Engineer: The target is a bacterial nucleotidyltransferase domain protein: MELLPLSIEEQKLEAIAQEYSIRSIALFGSVLRSDFGPKSDIDILIELSPGRHYSYFDLLDIKSRFEEVFNRKVDLIEKESLRNPYRRKAILSTARTIYADHY

The starting design is a 74-residue minibinder: GPSDLAAALRIFRRLLRRGYSYEEAREILAEAFRHEMERLRAEGGSREELRRAREEFRQLLRQMRREFERLRRQ

Modelled complex:
Amino acid sequence: MELLPLSIEEQKLEAIAQEYSIRSIALFGSVLRSDFGPKSDIDILIELSPGRHYSYFDLLDIKSRFEEVFNRKVDLIEKESLRNPYRRKAILSTARTIYADHY
Amino acid sequence: GPSDLAAALRIFRRLLRRGYSYEEAREILAEAFRHEMERLRAEGGSREELRRAREEFRQLLRQMRREFERLRRQ
């Protein structure tokens, strides 16, 4: 496992992912670079289950629970919402997966 | 619906525990509600469904205020 500048509480991430059927959780952005600091927001990319409906309150709950896990503000991006091909490629090519289901 | 109200109150309490002010937490939930209204309208929600959703959000705002006031008093 490559080193990250923050502690990963895998059991808490798994519990959230199982509750919401999240297929993968990845970090991207400044947390992967040297300019990440104690007050930096954390950029999180999630892949949601196709065919399951997620309300904006579900997404807000996921975000707030990640904020509790990481003890920081979180910018949450859904993989399925990335429509701009350049932004999509930039994020996906640099993202580091920290949870994935086995299906 | 009623399950959305309970979920929203849980989120509100979590935001307060994380140090968000009452005003910040209220705006975060208001933004989520605005997005839900846009989704409902885009999916063909009736005028009455939209009105009911707005009334439920007003009820949420009243409950959030009561809970915040209770916590402040200790």
């Amino acid at each position: 496992m490559e080193l990250l500048p923050l502690s990963i509480e895998e059991q808490k991430l798994e519990a959230i992912a199982q509750e919401y059927s999240i297929r993968s959780i990845a970090l991207f952005g400044s947390v992967l670079r040297s300019d990440f600091g104690p007050k930096s927001d954390i950029d999180i990319l999630i892949e949601l289950s196709p065919g399951r409906h997620y309300s904006y309150f579900d997404l807000l709950d996921i975000k707030s629970r990640f904020e509790e896990v990481f003890n920081r503000k979180v910018d949450l991006i859904e993989k399925e919402s990335l429509r701009n091909p350049y932004r999509r490629k930039a994020i996906l090519s640099t993202a580091r997966t920290i949870y994935a289901d086995h299906y | 619906g009623p399950s959305d109200l309970a979920a929203a109150l849980r989120i509100f309490r979590r935001l307060l525990r994380r140090g968000y002010s009452y005003e910040e937490a209220r705006e975060i939930l208001a933004e989520a509600f605005r997005h839900e209204m846009e989704r409902l309208r885009a999916e063909g929600g009736s005028r009455e469904e939209l009105r009911r959703a707005r009334e439920e959000f007003r009820q949420l705002l009243r409950q959030m205020r009561r809970e915040f006031e209770r916590l402040r008093r200790q």

How does it sit?

Analyst: Two helices form most of its interface. Binder Ala8, Ile11, Ile28, Leu29 and Ala32 cover the target's Phe57 and Leu60, with binder His35 against target Tyr56. Nearby, binder Arg14 and Arg17 form salt bridges to an acidic stretch of target helix. Every structure and binding verdict here comes from prediction, not measurement.

Engineer: Take each mutant against its parent, the best binder so far. Should Asp4 to Asn with Glu36 to Gln bind worse?

Analyst: Yes, it is predicted to bind worse, with no reliable placement on the target. Asp4 has no steady contact, while Glu36 lies against target Ser55, Tyr56 and Phe57 and hydrogen-bonds to the Tyr56 backbone. Both mutations remove a negative charge, but the contacts don't explain the loss.

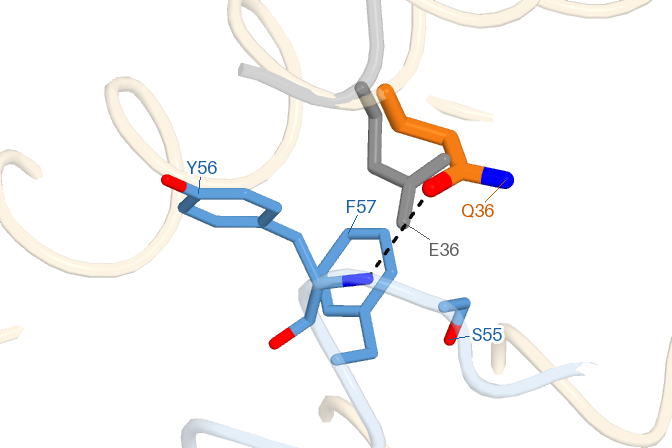
Glu36 to Gln beside target Ser55, Tyr56 and Phe57, with the old side chain gray, the new orange and target residues blue. Dashes in these pictures mark polar contacts in a single prediction; some don't hold up in repeat predictions, and the text doesn't count them.

Engineer: What verdict would you give Ala7 to Val with Arg39 to Met?

Analyst: Favourable; predicted binding goes up, making this the parent. Val7 reaches target Phe57 and Asp61, where alanine has no steady contact, plausibly adding buried surface. Met39 gives up arginine's contact with target His53 and only grazes Tyr54 and Tyr56. Binder Arg10 also gains a salt bridge to target Glu19.

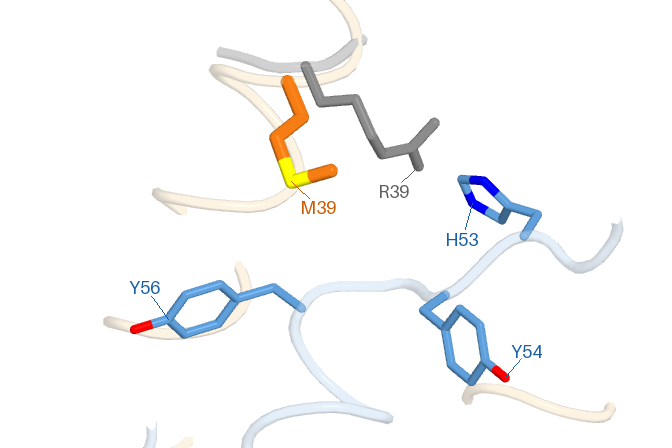
Arg39 to Met near target His53, Tyr54 and Tyr56.

Engineer: What's the verdict on Leu29 to Met with Phe33 to Met?

Analyst: Unfavourable, with weaker predicted binding. Both methionines touch target Phe57, which Leu29 already contacts and Phe33 only brushes. Binder Asp4 loses its hydrogen bond to target Ser55, and binder Ala32 leaves target Tyr56, so the flexible replacements may unsettle the fit.

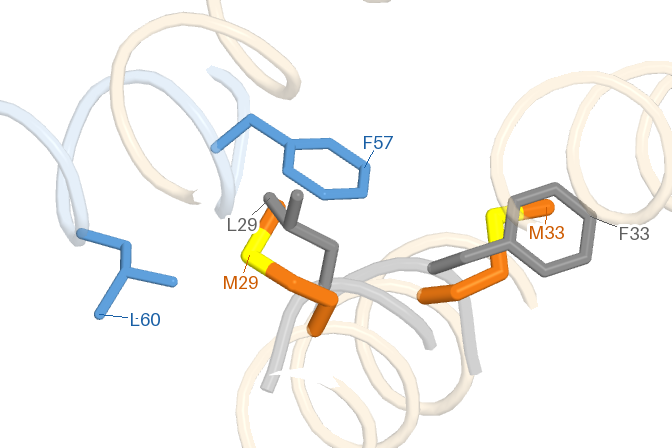
Leu29 to Met and Phe33 to Met beside target Phe57 and Leu60.

Engineer: Does Ile11 to Thr with His35 to Leu strengthen binding?

Analyst: Yes, much stronger binding is predicted, and both carry forward. Thr11 keeps isoleucine's contact with target Leu60 and adds a hydrogen bond to Asp61, suiting a border between greasy and charged surface. Leu35 gives target Tyr56 a less polar neighbour. Binder Leu29 and Phe33 also gain contacts with target Leu60 and Phe57, respectively. Either mutation could be responsible.

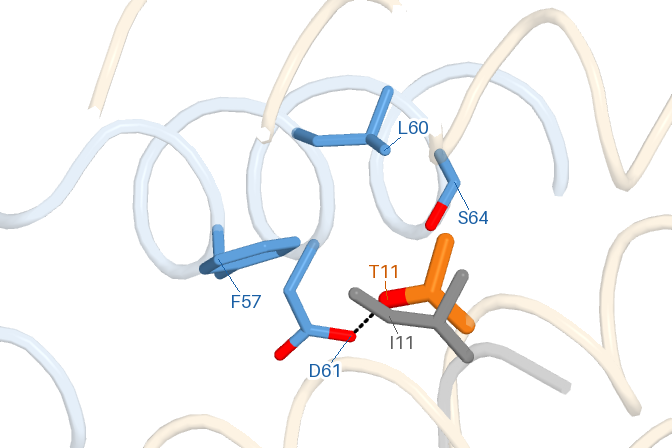
Ile11 to Thr among target Phe57, Leu60, Asp61 and Ser64.

Engineer: Should Ala32 to Glu with the binder's own Phe57 to Gln bind worse than the parent?

Analyst: Yes, far worse by prediction, without a dependable pose. Ala32 sits against target Tyr56 and Phe57, where a larger, charged side chain is probably hard to bury. Binder Phe57, in the third helix, scarcely reaches the target, though replacing it could disturb the fold.

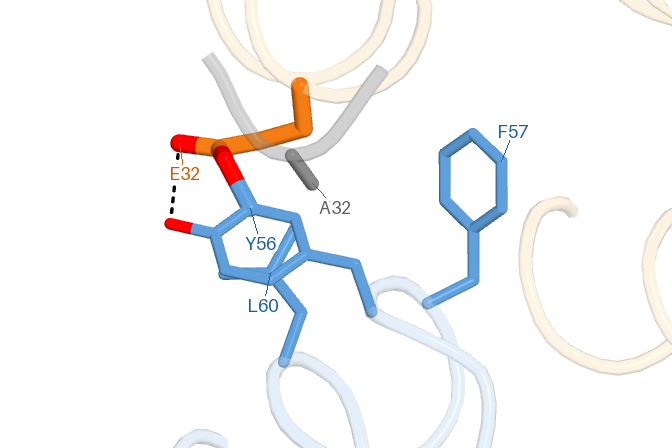
Ala32 to Glu beside target Tyr56, Phe57 and Leu60.

Engineer: How would you judge Arg10 to Tyr with Leu35 to Phe?

Analyst: Unfavourable; predicted binding drops sharply. Arg10 forms salt bridges with target Glu19 and Asp61 and a hydrogen bond with target Tyr20. Tyrosine keeps none of these, the likelier cause, since Phe35 still contacts target Tyr56.

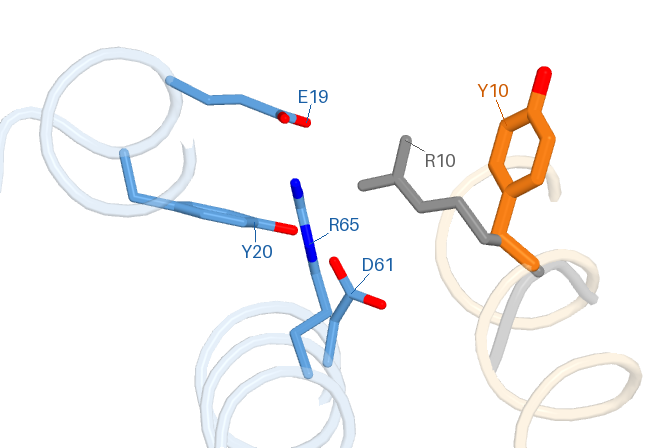
Arg10 to Tyr near target Glu19, Tyr20, Asp61 and Arg65.

Engineer: What's the verdict on Val7 to Thr with Ile28 to Ala?

Analyst: Neutral. Predicted binding is about unchanged, so the parent stays. Threonine, shaped like valine, keeps the contacts with target Phe57 and Asp61, and Ala28 still reaches target Leu60 despite its smaller size.

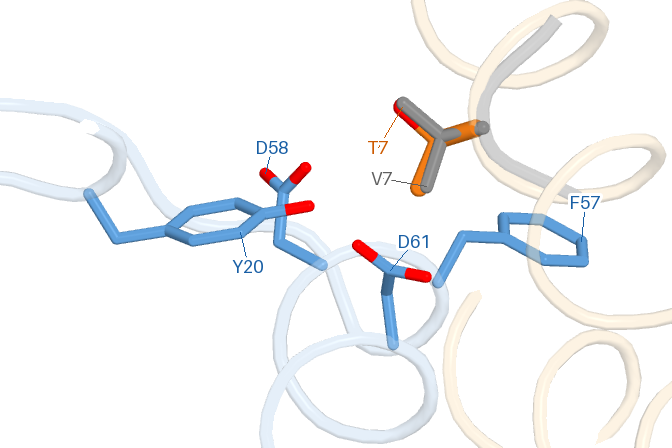
Val7 to Thr near target Tyr20, Phe57, Asp58 and Asp61.

Engineer: Does Leu35 to Lys with binder Phe57 to Tyr bring stronger binding?

Analyst: No; predicted binding roughly matches the parent's. Lys35 rests on target Tyr56 as leucine does, presumably using its hydrocarbon stem. Binder position 57 goes from marginal contact to no steady contact.

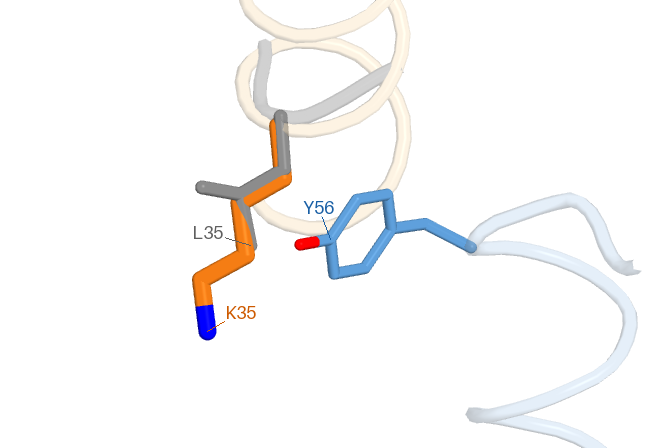
Leu35 to Lys beside target Tyr56.

Engineer: Should Arg14 to Asp with Leu35 to Met bind worse?

Analyst: Yes, the prediction is worse. Arg14 bridges target Asp61 and Glu68 and hydrogen-bonds to Ser64. Aspartate instead puts negative charge near both acids, which probably repels them. Binder Arg18 picks up bonds to target Ser64 and Glu67, perhaps softening the loss, and Met35 retains target Tyr56.

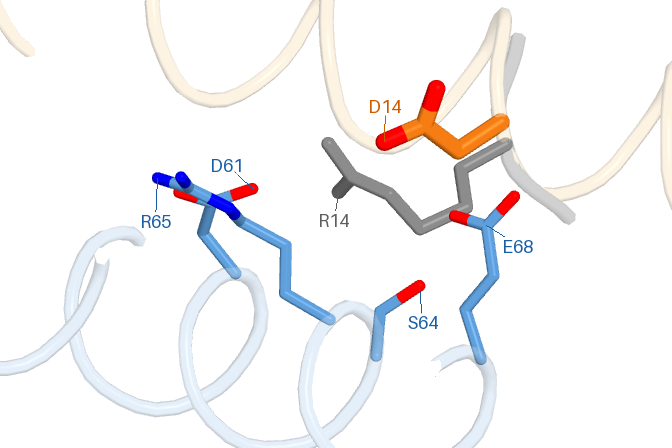
Arg14 to Asp among target Asp61, Ser64, Arg65 and Glu68.

Engineer: What verdict would you give Ser3 to Arg, Asp4 to Asn, Arg18 to Leu and Glu36 to Gln together?

Analyst: Favourable; predicted binding rises, and this becomes the parent. Arg3 adds a salt bridge to target Asp58, though near Arg52. Asn4 keeps its hold on target Ser55 and Phe57 while removing a negative charge near Asp58. Leu18 trades hydrogen bonds for packing against target Glu67 and Glu68, and Gln36 preserves glutamate's contacts. Asn4 and Gln36 fare worse as a pair in the starting design, so context evidently matters.

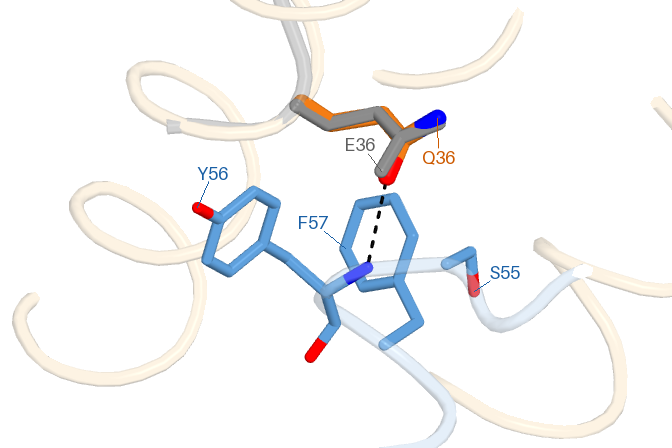
Glu36 to Gln beside target Ser55, Tyr56 and Phe57.

Engineer: What about Arg14 to Gln, Leu18 to Asn, Leu35 to Met and Met39 to Leu?

Analyst: Unfavourable, with far weaker predicted binding. Gln14 hydrogen-bonds to target Glu68 but cannot form arginine's salt bridges, and binder Arg17 loses its bridge too, so lost charge pairing is a likely cause. Asn18 swaps leucine's packing for a hydrogen bond to the target's Ser64 backbone. Met35 and Leu39 keep target Tyr56, but Leu39 misses His53.

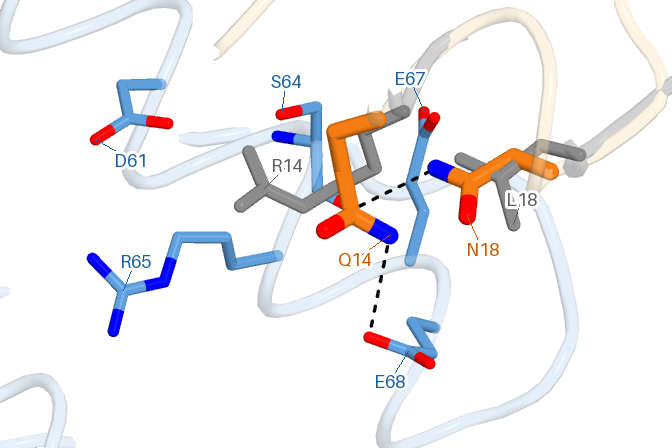
Arg14 to Gln and Leu18 to Asn near target Asp61, Ser64, Arg65, Glu67 and Glu68.

Engineer: Does Leu15 to Ile with Gln36 to Arg improve on the parent?

Analyst: No, predicted binding weakens. Position 15 only skims target Ser64 either way. Arg36 loses glutamine's packing and its hydrogen bond to the target's Tyr56 backbone, suggesting a poorer fit there. Binder Leu29 also leaves target Leu60.

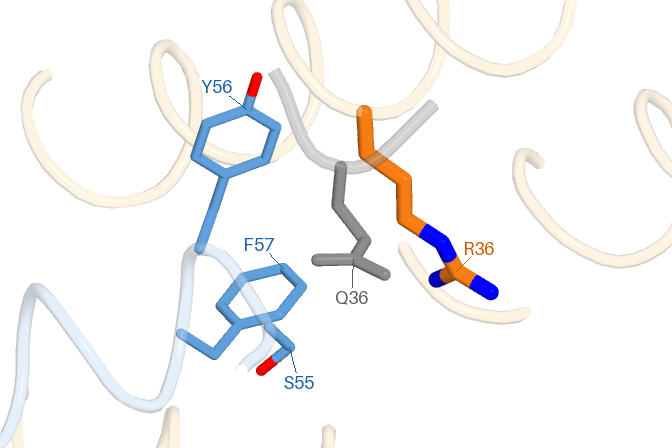
Gln36 to Arg beside target Ser55, Tyr56 and Phe57.

Engineer: Should Leu18 to Lys with Gln36 to Trp bind worse?

Analyst: Yes, it is predicted to be far worse, and its placement is uncertain. Lysine might seem suited to target Glu67 and Glu68, which Leu18 rests on, while tryptophan may be too bulky for glutamine's spot by target Ser55 and Phe57. Without a trustworthy pose, the cause stays open.

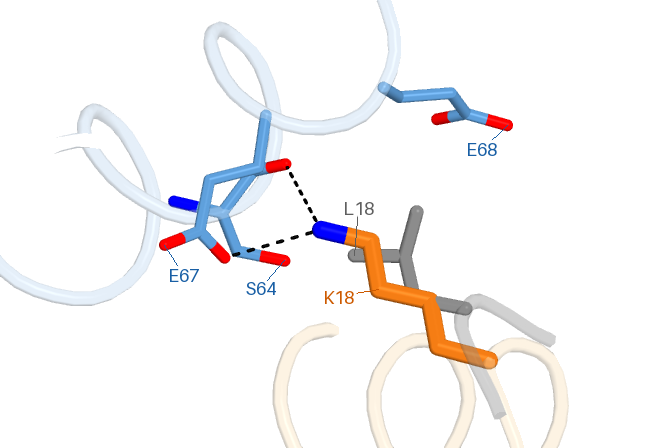
Leu18 to Lys near target Ser64, Glu67 and Glu68.

Engineer: How would you rate Arg14 to Tyr, Leu15 to Lys, Arg17 to Gln and Tyr20 to Asn?

Analyst: Unfavourable; predicted binding falls steeply. Tyr14 still touches target Ser64 and Glu68, but both arginines' salt bridges vanish. In the binder's loop, Asn20 loses tyrosine's contacts with target Glu67 and Lys73. Lys15 gains a bridge to target Glu67, close to Lys63, which apparently cannot compensate.

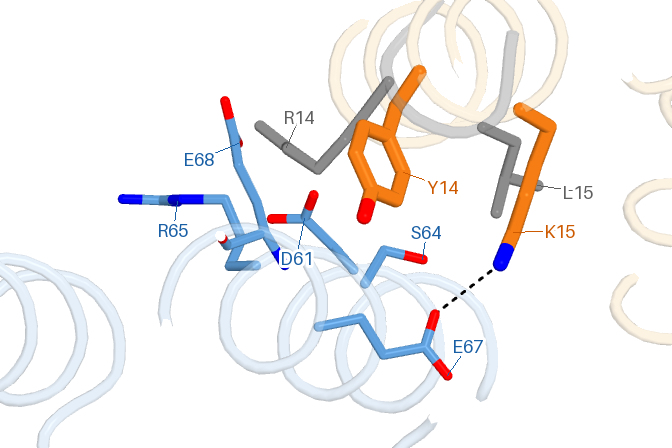
Arg14 to Tyr and Leu15 to Lys near target Asp61, Ser64, Arg65, Glu67 and Glu68.

Engineer: What's the verdict on Val7 to Thr, Phe33 to Gln, Met39 to Arg and Gln63 to Arg?

Analyst: Neutral, with little predicted change. Thr7 and Gln33 both keep contact with target Phe57. Arg39 leaves target His53 but retains Tyr56 and hydrogen-bonds to the Tyr54 backbone, so methionine seems dispensable. Binder position 63 stays out of the interface.

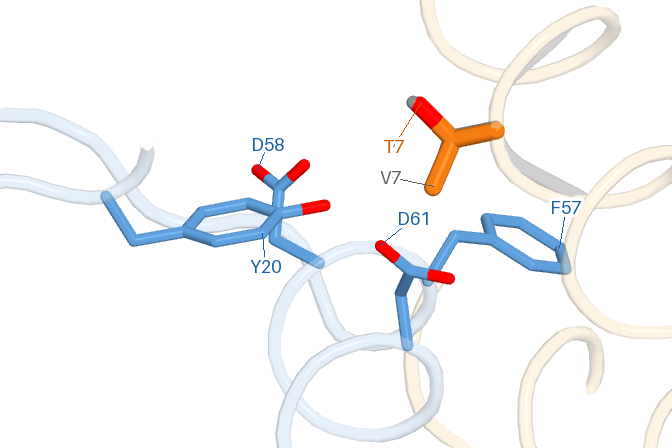
Val7 to Thr near target Tyr20, Phe57, Asp58 and Asp61.

Engineer: Does Arg14 to Lys with Leu29 to Asp bring stronger binding?

Analyst: No, predicted binding is much weaker, and no convincing pose emerges. Lysine keeps the charge facing target Asp61 and Glu68 but offers fewer hydrogen bonds. Aspartate replaces the leucine covering target Phe57 and Leu60, probably a costly place for charge. Their effects can't be separated.

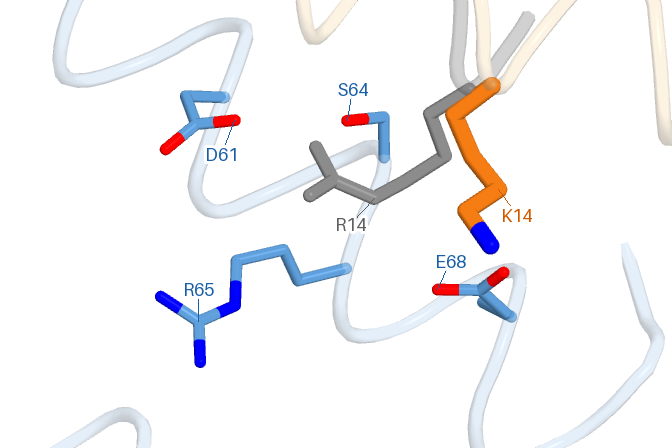
Arg14 to Lys near target Asp61, Ser64, Arg65 and Glu68, with the mutant overlaid on the parent's pose.

Engineer: Should Pro2 to Ser, Val7 to Thr, Thr11 to Val and Phe33 to Gln bind worse?

Analyst: No, they are predicted to bind about as well as the parent. Val11 touches target Leu60 and Asp61 without threonine's hydrogen bond, so compact size may matter more than that bond. Thr7 keeps valine's contacts, Gln33 only grazes target Phe57, and position 2 makes no steady contact either way.

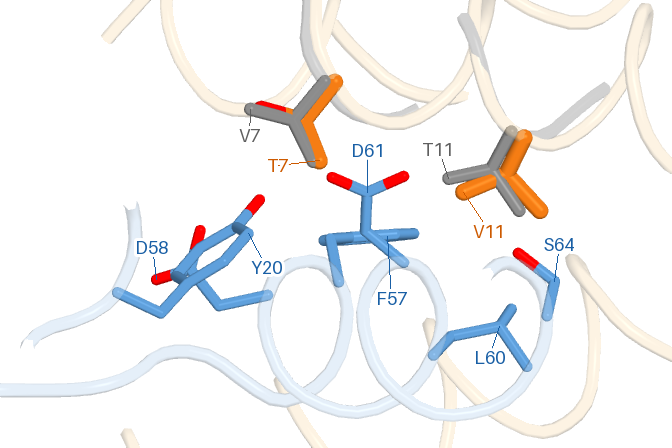
Val7 to Thr and Thr11 to Val near target Tyr20, Phe57, Asp58, Leu60, Asp61 and Ser64.

Engineer: What verdict would you give Arg3 to Leu, Leu18 to Ala, Leu29 to Tyr and Phe33 to Leu?

Analyst: Unfavourable; predicted binding goes far down. Leu3 exchanges the bridge to target Asp58 for contact with Phe57, and Ala18 no longer reaches the target's glutamates. Tyr29 and Leu33 keep their predecessors' contacts, but binder Asn4 and Val7 come off target Phe57, perhaps through crowding around that ring.

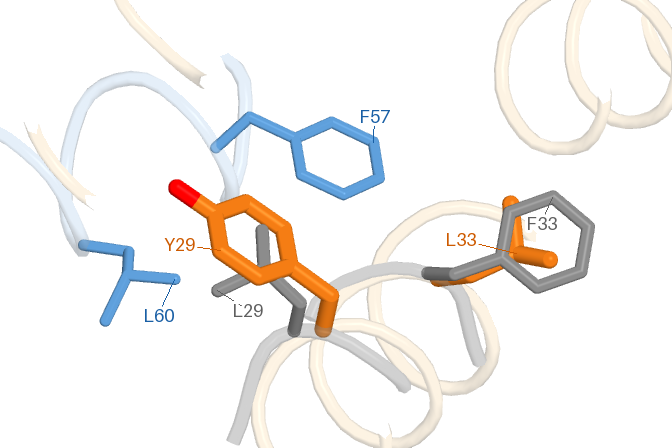
Leu29 to Tyr and Phe33 to Leu beside target Phe57 and Leu60.

Engineer: And the verdict on Arg10 to Gln, Leu18 to Gln, Ile28 to Val and Glu43 to Tyr?

Analyst: Unfavourable, with far weaker predicted binding and no reliable pose. Losing Arg10's bridges to target Glu19 and Asp61 is a plausible cause, echoing the tyrosine mutant. Leu18's packing on the target's glutamates may matter too. Ile28, on target Leu60, tolerates shrinking in an earlier mutant, and Glu43 hardly touches target His53.

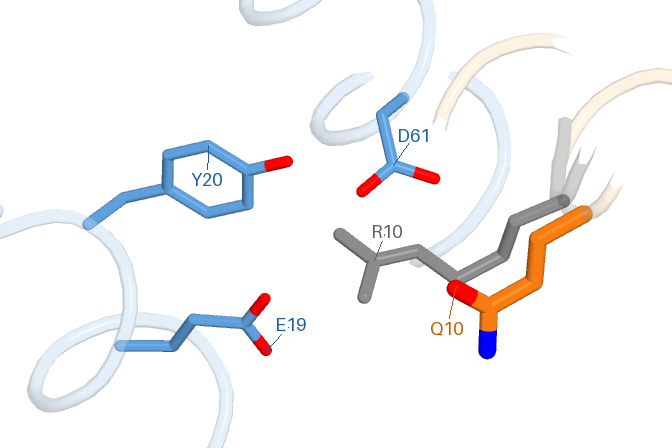
Arg10 to Gln near target Glu19, Tyr20 and Asp61, with the mutant overlaid on the parent's pose.

Engineer: Which design comes out best?

Analyst: The one carrying Arg3, Asn4, Val7, Thr11, Leu18, Leu35, Gln36 and Met39. Its modelled interface is confident, and it is predicted to bind far better than the start.

Its sequence is: GPRNLAVALRTFRRLLRLGYSYEEAREILAEAFRLQMEMLRAEGGSREELRRAREEFRQLLRQMRREFERLRRQ

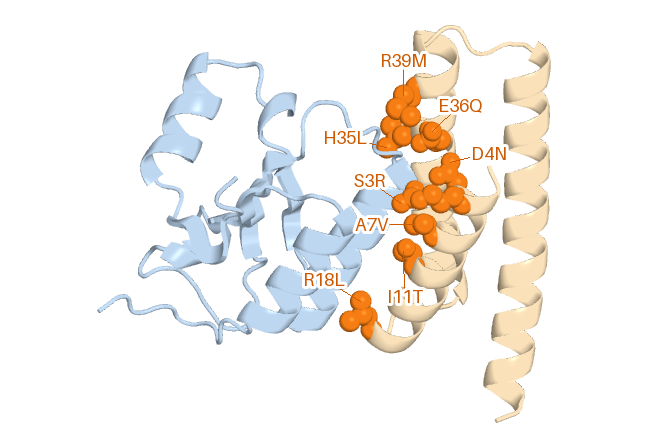
The final complex, with the target pale blue, the binder pale orange and side chains that differ from the start as orange spheres.

Engineer: So what does this target want from a binder?

Analyst: The predictions favour arginines at binder positions 10 and 14, facing target Glu19, Asp61 and Glu68, supported by Arg3 and Arg17. They also favour close cover of target Phe57 and Leu60, with compact valine or threonine at binder positions 7 and 11, leucine at 29 and alanine at 32. Binder Gln36 suits the target backbone at Tyr56, and binder Leu18 suits the flanks of target Glu67 and Glu68. Binder positions 28, 33, 35 and 39 look more forgiving.

Since mutations come in groups, individual effects remain inferences. Still, the predictions argue against replacing Arg10 or Arg14, putting acids at 29 or 32, or crowding position 36 with arginine or tryptophan.